Shaping a minibinder against a DUF493 protein

The target was a DUF493 domain-containing protein from Flavobacteriales, possibly just one domain of it. Its site combined hydrophobic and polar side chains on strands and loops with an adjoining helix.

Target sequence: MEEFEGLKVQLEQTDFPQVYFFKFIVPNKNDNVARVSALYSSDTQVQMKPSSSGKFISMSAKQVMLSADEIISIYKKASAIEGIISL

Starting binder, 90 residues: NEEEEDEEIIEILAEDEFLMNIIRLAMKNPSNRKRFSEKIKKAGSDGFSKEDVVYKMFLIFLSRISTSLSKKIKKRLAKLLAKEFLKELQ

This is the structural model for those sequences.
Amino acid sequence: MEEFEGLKVQLEQTDFPQVYFFKFIVPNKNDNVARVSALYSSDTQVQMKPSSSGKFISMSAKQVMLSADEIISIYKKASAIEGIISL
Amino acid sequence: NEEEEDEEIIEILAEDEFLMNIIRLAMKNPSNRKRFSEKIKKAGSDGFSKEDVVYKMFLIFLSRISTSLSKKIKKRLAKLLAKEFLKELQ
């Protein structure tokens, strides 16, 4: 809870709706690509780039977000994925 | 091994311009450029290099945007980004 309070305060100082750019890096295992993709609406295009060895996948997406709470919810759900790097 | 994995993570983060673009956008603000120039002047009088200042800027930036990056990765990435940023100022 506390780990996202600073981000929430910053986001609440911006206008909504807004296009938000998400970037995550996941270990390429345990269906992590599907788990991150499921965080987004079905319309959202997800760009994926594997690392040189294929051990990691960079996942980028732009999605229209209606509130700070919606953005925070995505980060909270993503944080359950072991080894994820959230930007 | 872990060192190879760290290198791949750093490579991904350095290549796609995401982090550099955030800093470039911030530097479009004249107030931010003035504060940056003042920090460089003060650091020079205190015996610190321009690279030291930019490194610390990126280290603080990385710490604010991600709690999931290890300290080791943050330090290495901040050095790489600082060198790239300084090349762009030439």
């Amino acid at each position: 809870m506390e780990e996202f309070e600073g981000l929430k305060v910053q986001l609440e100082q911006t206008d909504f709706p807004q296009v938000y750019f998400f970037k995550f890096i996941v270990p390429n295992k345990n269906d992590n690509v599907a788990r991150v993709s499921a965080l987004y609406s079905s319309d959202t295009q997800v760009q994926m780039k594997p690392s040189s060895s294929g051990k990691f996948i960079s996942m980028s997406a732009k999605q229209v977000m209606l509130s700070a709470d919606e953005i925070i919810s995505i980060y909270k759900k993503a944080s359950a994925i072991e080894g994820i790097i959230s930007l | 091994n872990e060192e190879e994995e760290d290198e791949e993570i750093i490579e991904i983060l350095a290549e796609d311009e995401f982090l550099m673009n955030i800093i470039r956008l911030a530097m479009k603000n004249p107030s931010n450029r003035k504060r940056f120039s003042e920090k460089i002047k003060k650091a020079g009088s205190d015996g610190f290099s321009k690279e030291d200042v930019v490194y610390k800027m990126f280290l603080i930036f990385l710490s604010r945007i991600s709690t999931s990056l290890s300290k080791k990765i943050k330090k290495r990435l901040a050095k790489l980004l600082a060198k790239e940023f300084l090349k762009e100022l030439q």

At the start, the binder's first helix lay against target I25, S51, F56 and I85, its second helix met target F21, K23 and L87, and a loop hydrogen-bonded to the backbone of target S86. All structures and changes in binding described here were predicted, not measured.

1. Round one tried I12L in the first helix, and predicted binding moved sharply upward. Leucine kept isoleucine's packing against target I25 and S51, reached target K49 and S58, and hydrogen-bonded through its backbone to target K23. The pose shifted: binder E15 replaced binder D16 in a salt bridge with target K23, and binder E17 paired with target K62. Branching farther from the backbone probably let leucine seat the helix better. I12L was carried forward.

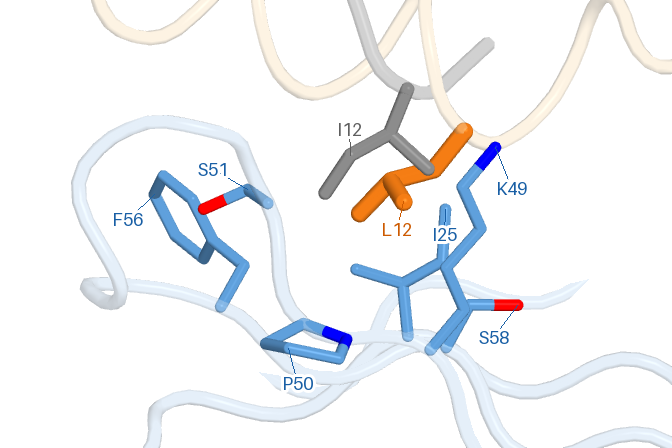
I12L, with the old side chain gray, the new one orange, and target residues including I25, K49, S51 and S58 blue. Dashes in these pictures mark polar contacts in a single prediction; the description keeps to bonds found in a majority of the models.

2. Relative to the best design so far, L12Y/K28L made a poorer predicted binder. Tyrosine added hydrogen bonds to the target backbone, but the bond to target K23 disappeared. Binder L28 still touched target T14 but could not hydrogen-bond to target Q18 as lysine had. Either substitution could have been responsible.

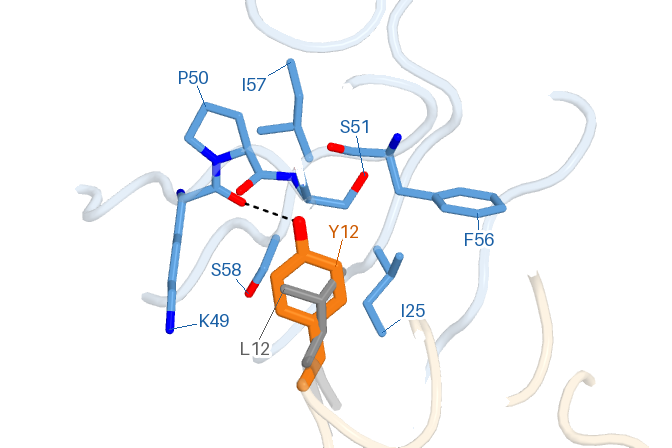
L12Y beside target I25, K49, S51, F56 and S58.

3. For predicted binding, I65G in the fourth helix was strongly detrimental. Isoleucine had rested against target L7, Q10 and L87, whereas glycine only grazed the first two. Removing the side chain probably left a hydrophobic gap and may also have loosened the helix.

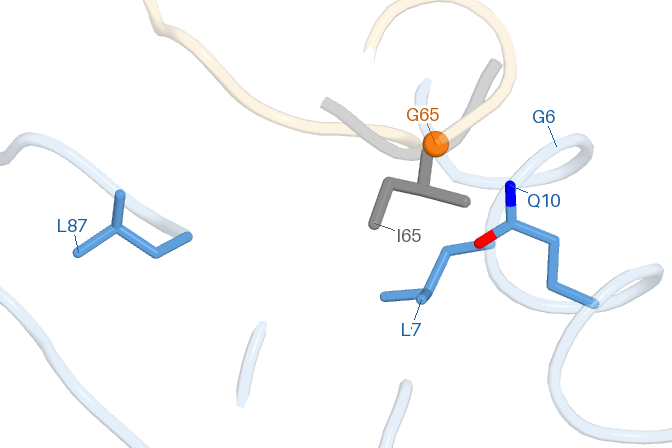
I65G with target G6, L7, Q10 and L87.

4. With A26S in the second helix, predicted binding stayed about level. Alanine and serine both just brushed target Q10, so the added hydroxyl apparently found nothing useful to do. The substitution was not kept.

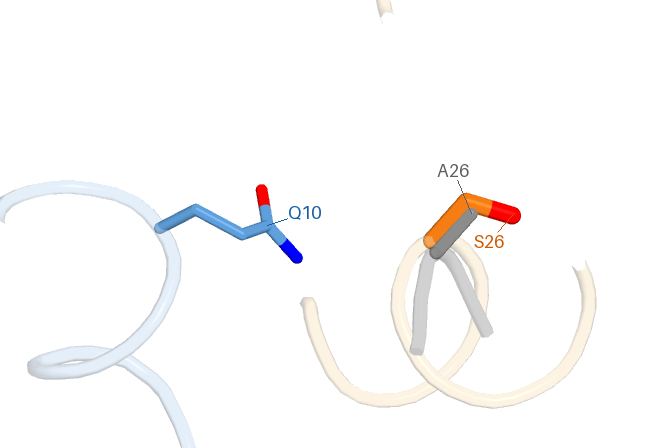
A26S near target Q10.

5. Round five tried K28T, and computed binding showed no clear movement. Threonine preserved the contact with target T14 but lost the hydrogen bond to target Q18, suggesting that this bond contributed little. Lysine was retained.

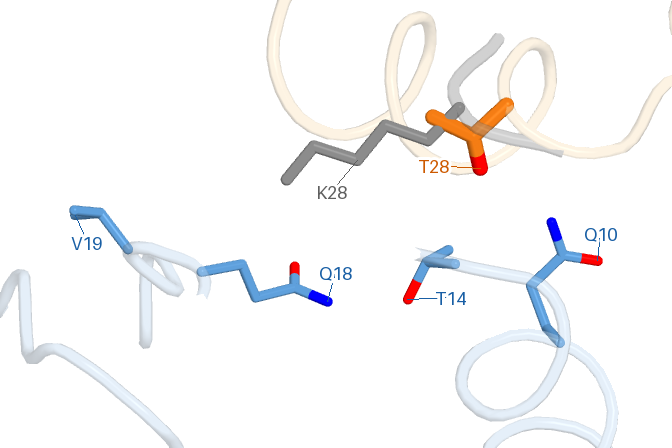
K28T with target Q10, T14, Q18 and V19.

6. Compared with the best design so far, L13K gave a far poorer predicted binder. Leucine had lain against target I25, and with lysine the binder could not be placed reliably. A likely reason was the cost of burying a charge against a hydrophobic surface.

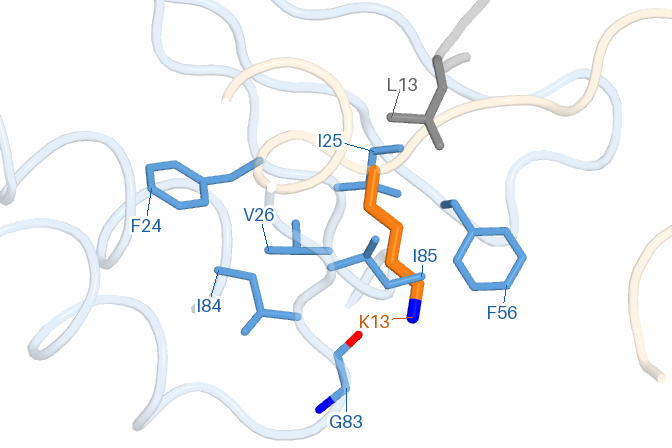
L13K, laid onto the earlier design's pose, near target I25, F56 and I85.

7. L12F was highly detrimental to modelled binding. The ring reached further, to target P50, F56 and I57, but the pose shifted, losing the backbone hydrogen bond to target K23 and the salt bridges of binder E15 and E17. Leucine had now beaten both isoleucine and phenylalanine, suggesting that shape mattered more here than the amount of surface touched.

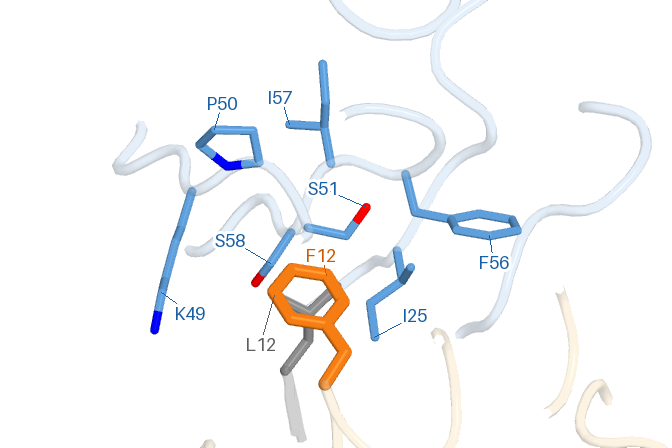
L12F among target I25, K49, P50, F56 and I57.

8. With P30R in the third helix, expected binding essentially stayed put. Neither proline nor arginine made lasting contact with the target, consistent with a position outside the interface. Proline remained.

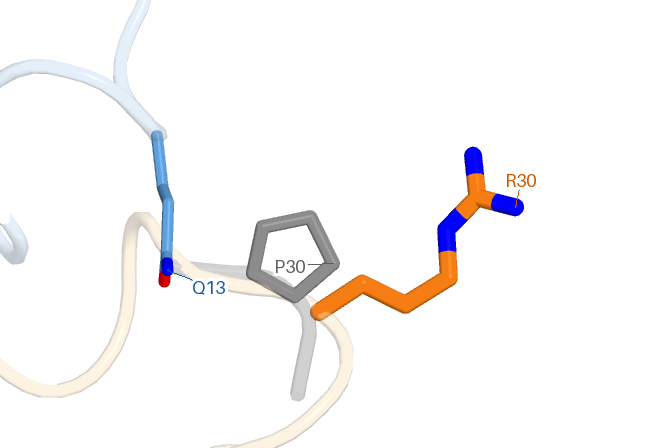
P30R shown with target Q13.

9. Round nine paired A26R/S31K, and the predicted direction was upward. Binder R26 only skimmed target Q10, as alanine had, and binder position 31 had no stable contact before or after. Elsewhere, binder I65, T67 and L69 gained packing against target G6, F4 and S86 respectively, while some other contacts lapsed. The substituted residues' own contacts did not explain the gain, and neither could be credited alone. Both were carried forward with I12L.

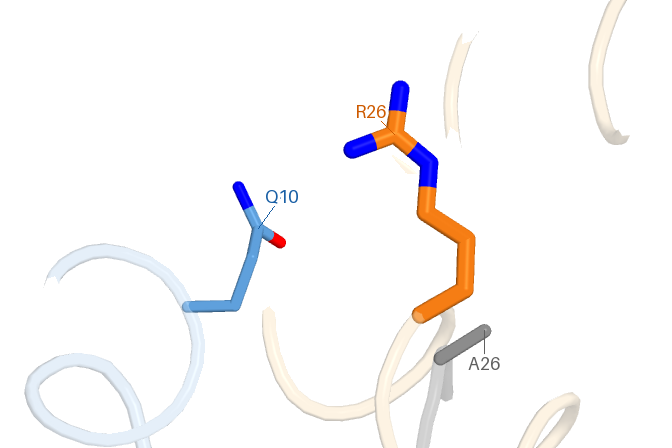
A26R near target Q10.

10. Relative to this new best design, K28R made a poorer predicted binder. Arginine kept lysine's contact with target T14 and added a hydrogen bond to target Q18, so the local contacts did not explain the decline. Further away, binder I65 lost target G6 and binder L69 lost target S86, which may have outweighed the additions.

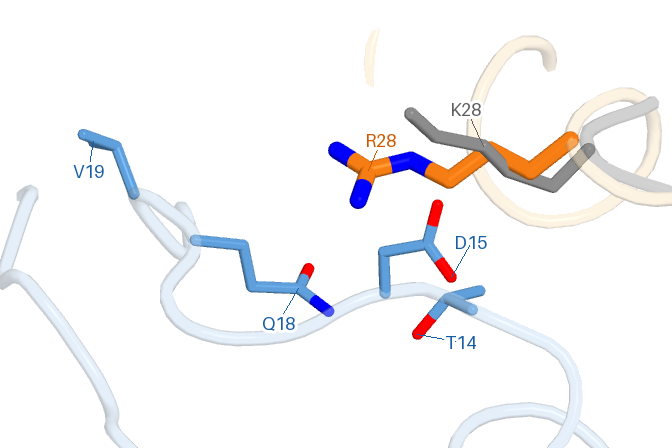
K28R with target T14, D15, Q18 and V19.

11. For computed binding, I9P/E15R was severely detrimental. Binder I9 had packed against target F56 and I85, and binder E15 had paired with target K23; the variant had no dependable pose. Proline could have disrupted the first helix and arginine could have repelled the target lysine, but their effects were not separated.

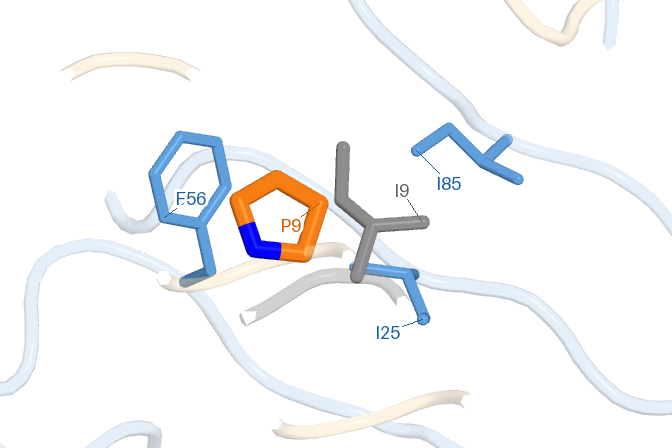
I9P beside target I25, F56 and I85.

12. With E5R/F61Y, predicted binding fell steeply. Binder R5 still lay against target F56, while binder Y61 lost phenylalanine's contact with target Q10. Binder I9 also left target F56, and binder L12 lost its backbone bond to target K23. The first helix seemed disturbed, though this round alone could not assign the cause.

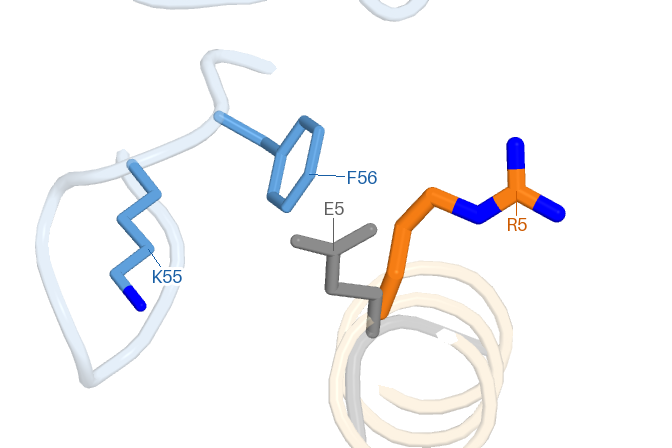
E5R beside target K55 and F56.

13. Round thirteen combined R64Q/S68T, and modelled binding moved downward. Glutamine, like arginine, made only glancing contact around target G6 and L7, and threonine kept serine's hydrogen bond to the backbone of target S86. Other contacts rearranged, with binder L25, I65 and T67 losing target Q10, G6 and F4 respectively.

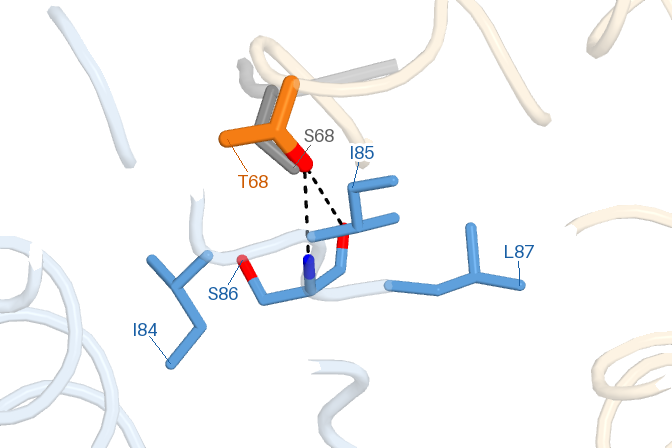
S68T with target I84, I85, S86 and L87.

14. Against the best design so far, E5R alone made a far poorer predicted binder, so it was sufficient for a loss like that in round twelve. Contact with target F56 persisted, but the pose shifted, separating binder I9 from target F56 and binder E15 from target K23. Reversing the charge near target K55 may have displaced the helix.

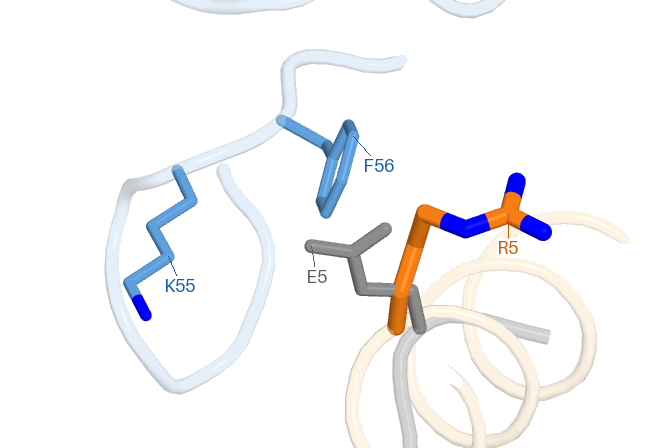
E5R with target K55 and F56.

15. For predicted binding, S68T alone was detrimental. The hydrogen bond to target S86 survived, yet the other contacts changed as in round thirteen, showing that R64Q was not needed for that decline. Threonine's extra methyl group probably altered how the loop sat against the target.

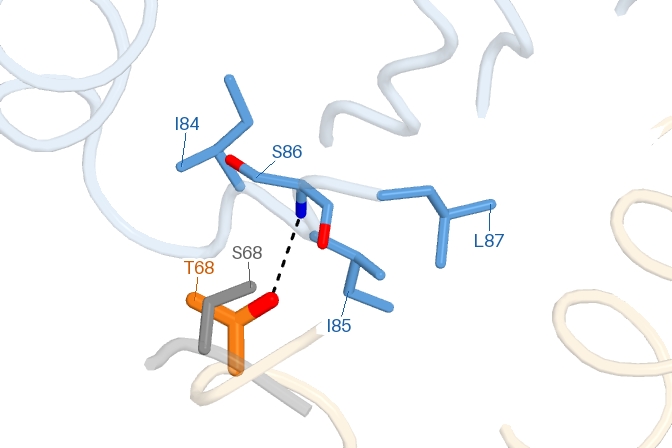
S68T alongside target I84 through L87.

16. With L25Q in the second helix, expected binding went down sharply. Leucine had nestled against target Q10 and L11; glutamine instead hydrogen-bonded to target Y20 and the backbone of target F21, and binder E17 lost its salt bridge to target K62. The new polar bonds apparently could not replace hydrophobic packing on the target helix.

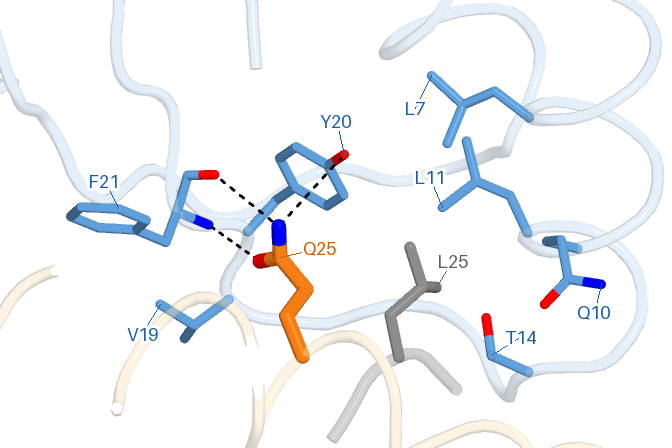
L25Q among target Q10, L11, Y20 and F21.

17. Round seventeen tried F61Y/R64Q, with no clear change in predicted binding. Tyrosine packed against target Q10 as phenylalanine had, and glutamine stayed at the fringe. Binder E15 switched from target K23 to target K49, binder E17 lost target K62, and binder R26 gained a hydrogen bond to target Q10. These exchanges may have roughly cancelled, and the pair was not kept.

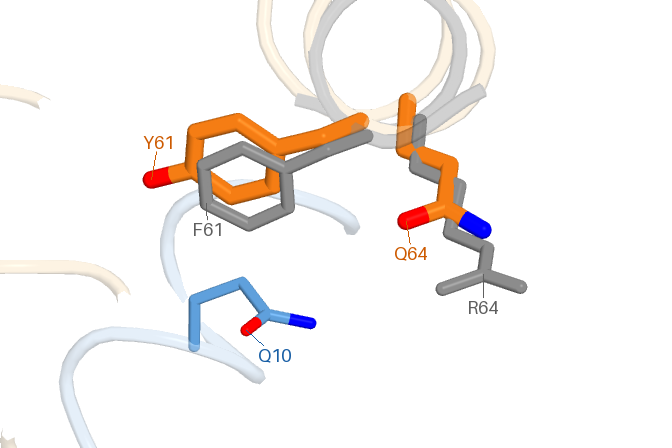
F61Y/R64Q near target Q10.

The best design overall came from round nine and carried I12L/A26R/S31K. It was predicted to bind far better than the start, with a confidently modelled interface.

Final sequence: NEEEEDEEIIELLAEDEFLMNIIRLRMKNPKNRKRFSEKIKKAGSDGFSKEDVVYKMFLIFLSRISTSLSKKIKKRLAKLLAKEFLKELQ

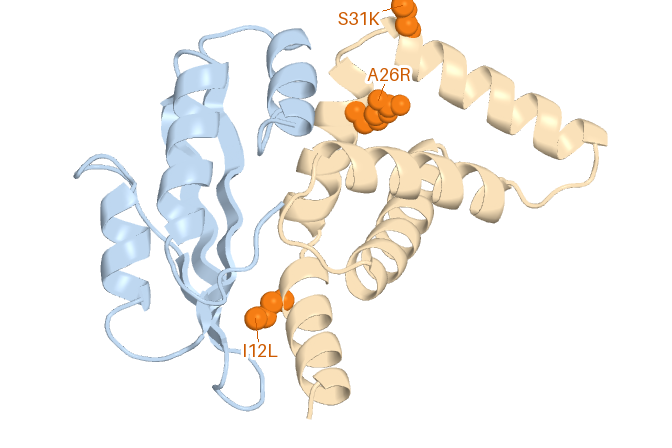
The whole final complex, with the target pale blue, the binder pale orange, and side chains that differ from the start as orange spheres.

The predictions favored a hydrophobic face on the binder's first helix, with I9, L12 and L13 covering target I25, F56 and I85. Leucine suited binder position 12 better than isoleucine or phenylalanine. They also favored aliphatic side chains against the target helix, with binder L25 on target Q10 and L11, and binder I65 spanning target L7 and L87. Around these, the best design placed binder E5 against target F56, binder E8 at target S51 and S53, binder E15 and E17 opposite target K23 and K62, and the small binder S68 at the backbone of target S86.

Positive charge was favored as the binder pair R26 and K31, but disfavored at binder positions 5 and 13. The predictions also argued against glycine at binder position 65, glutamine at 25, arginine at 28 and threonine at 68. Extra contacts or hydrogen bonds were no guarantee of improvement when the existing packing was disturbed.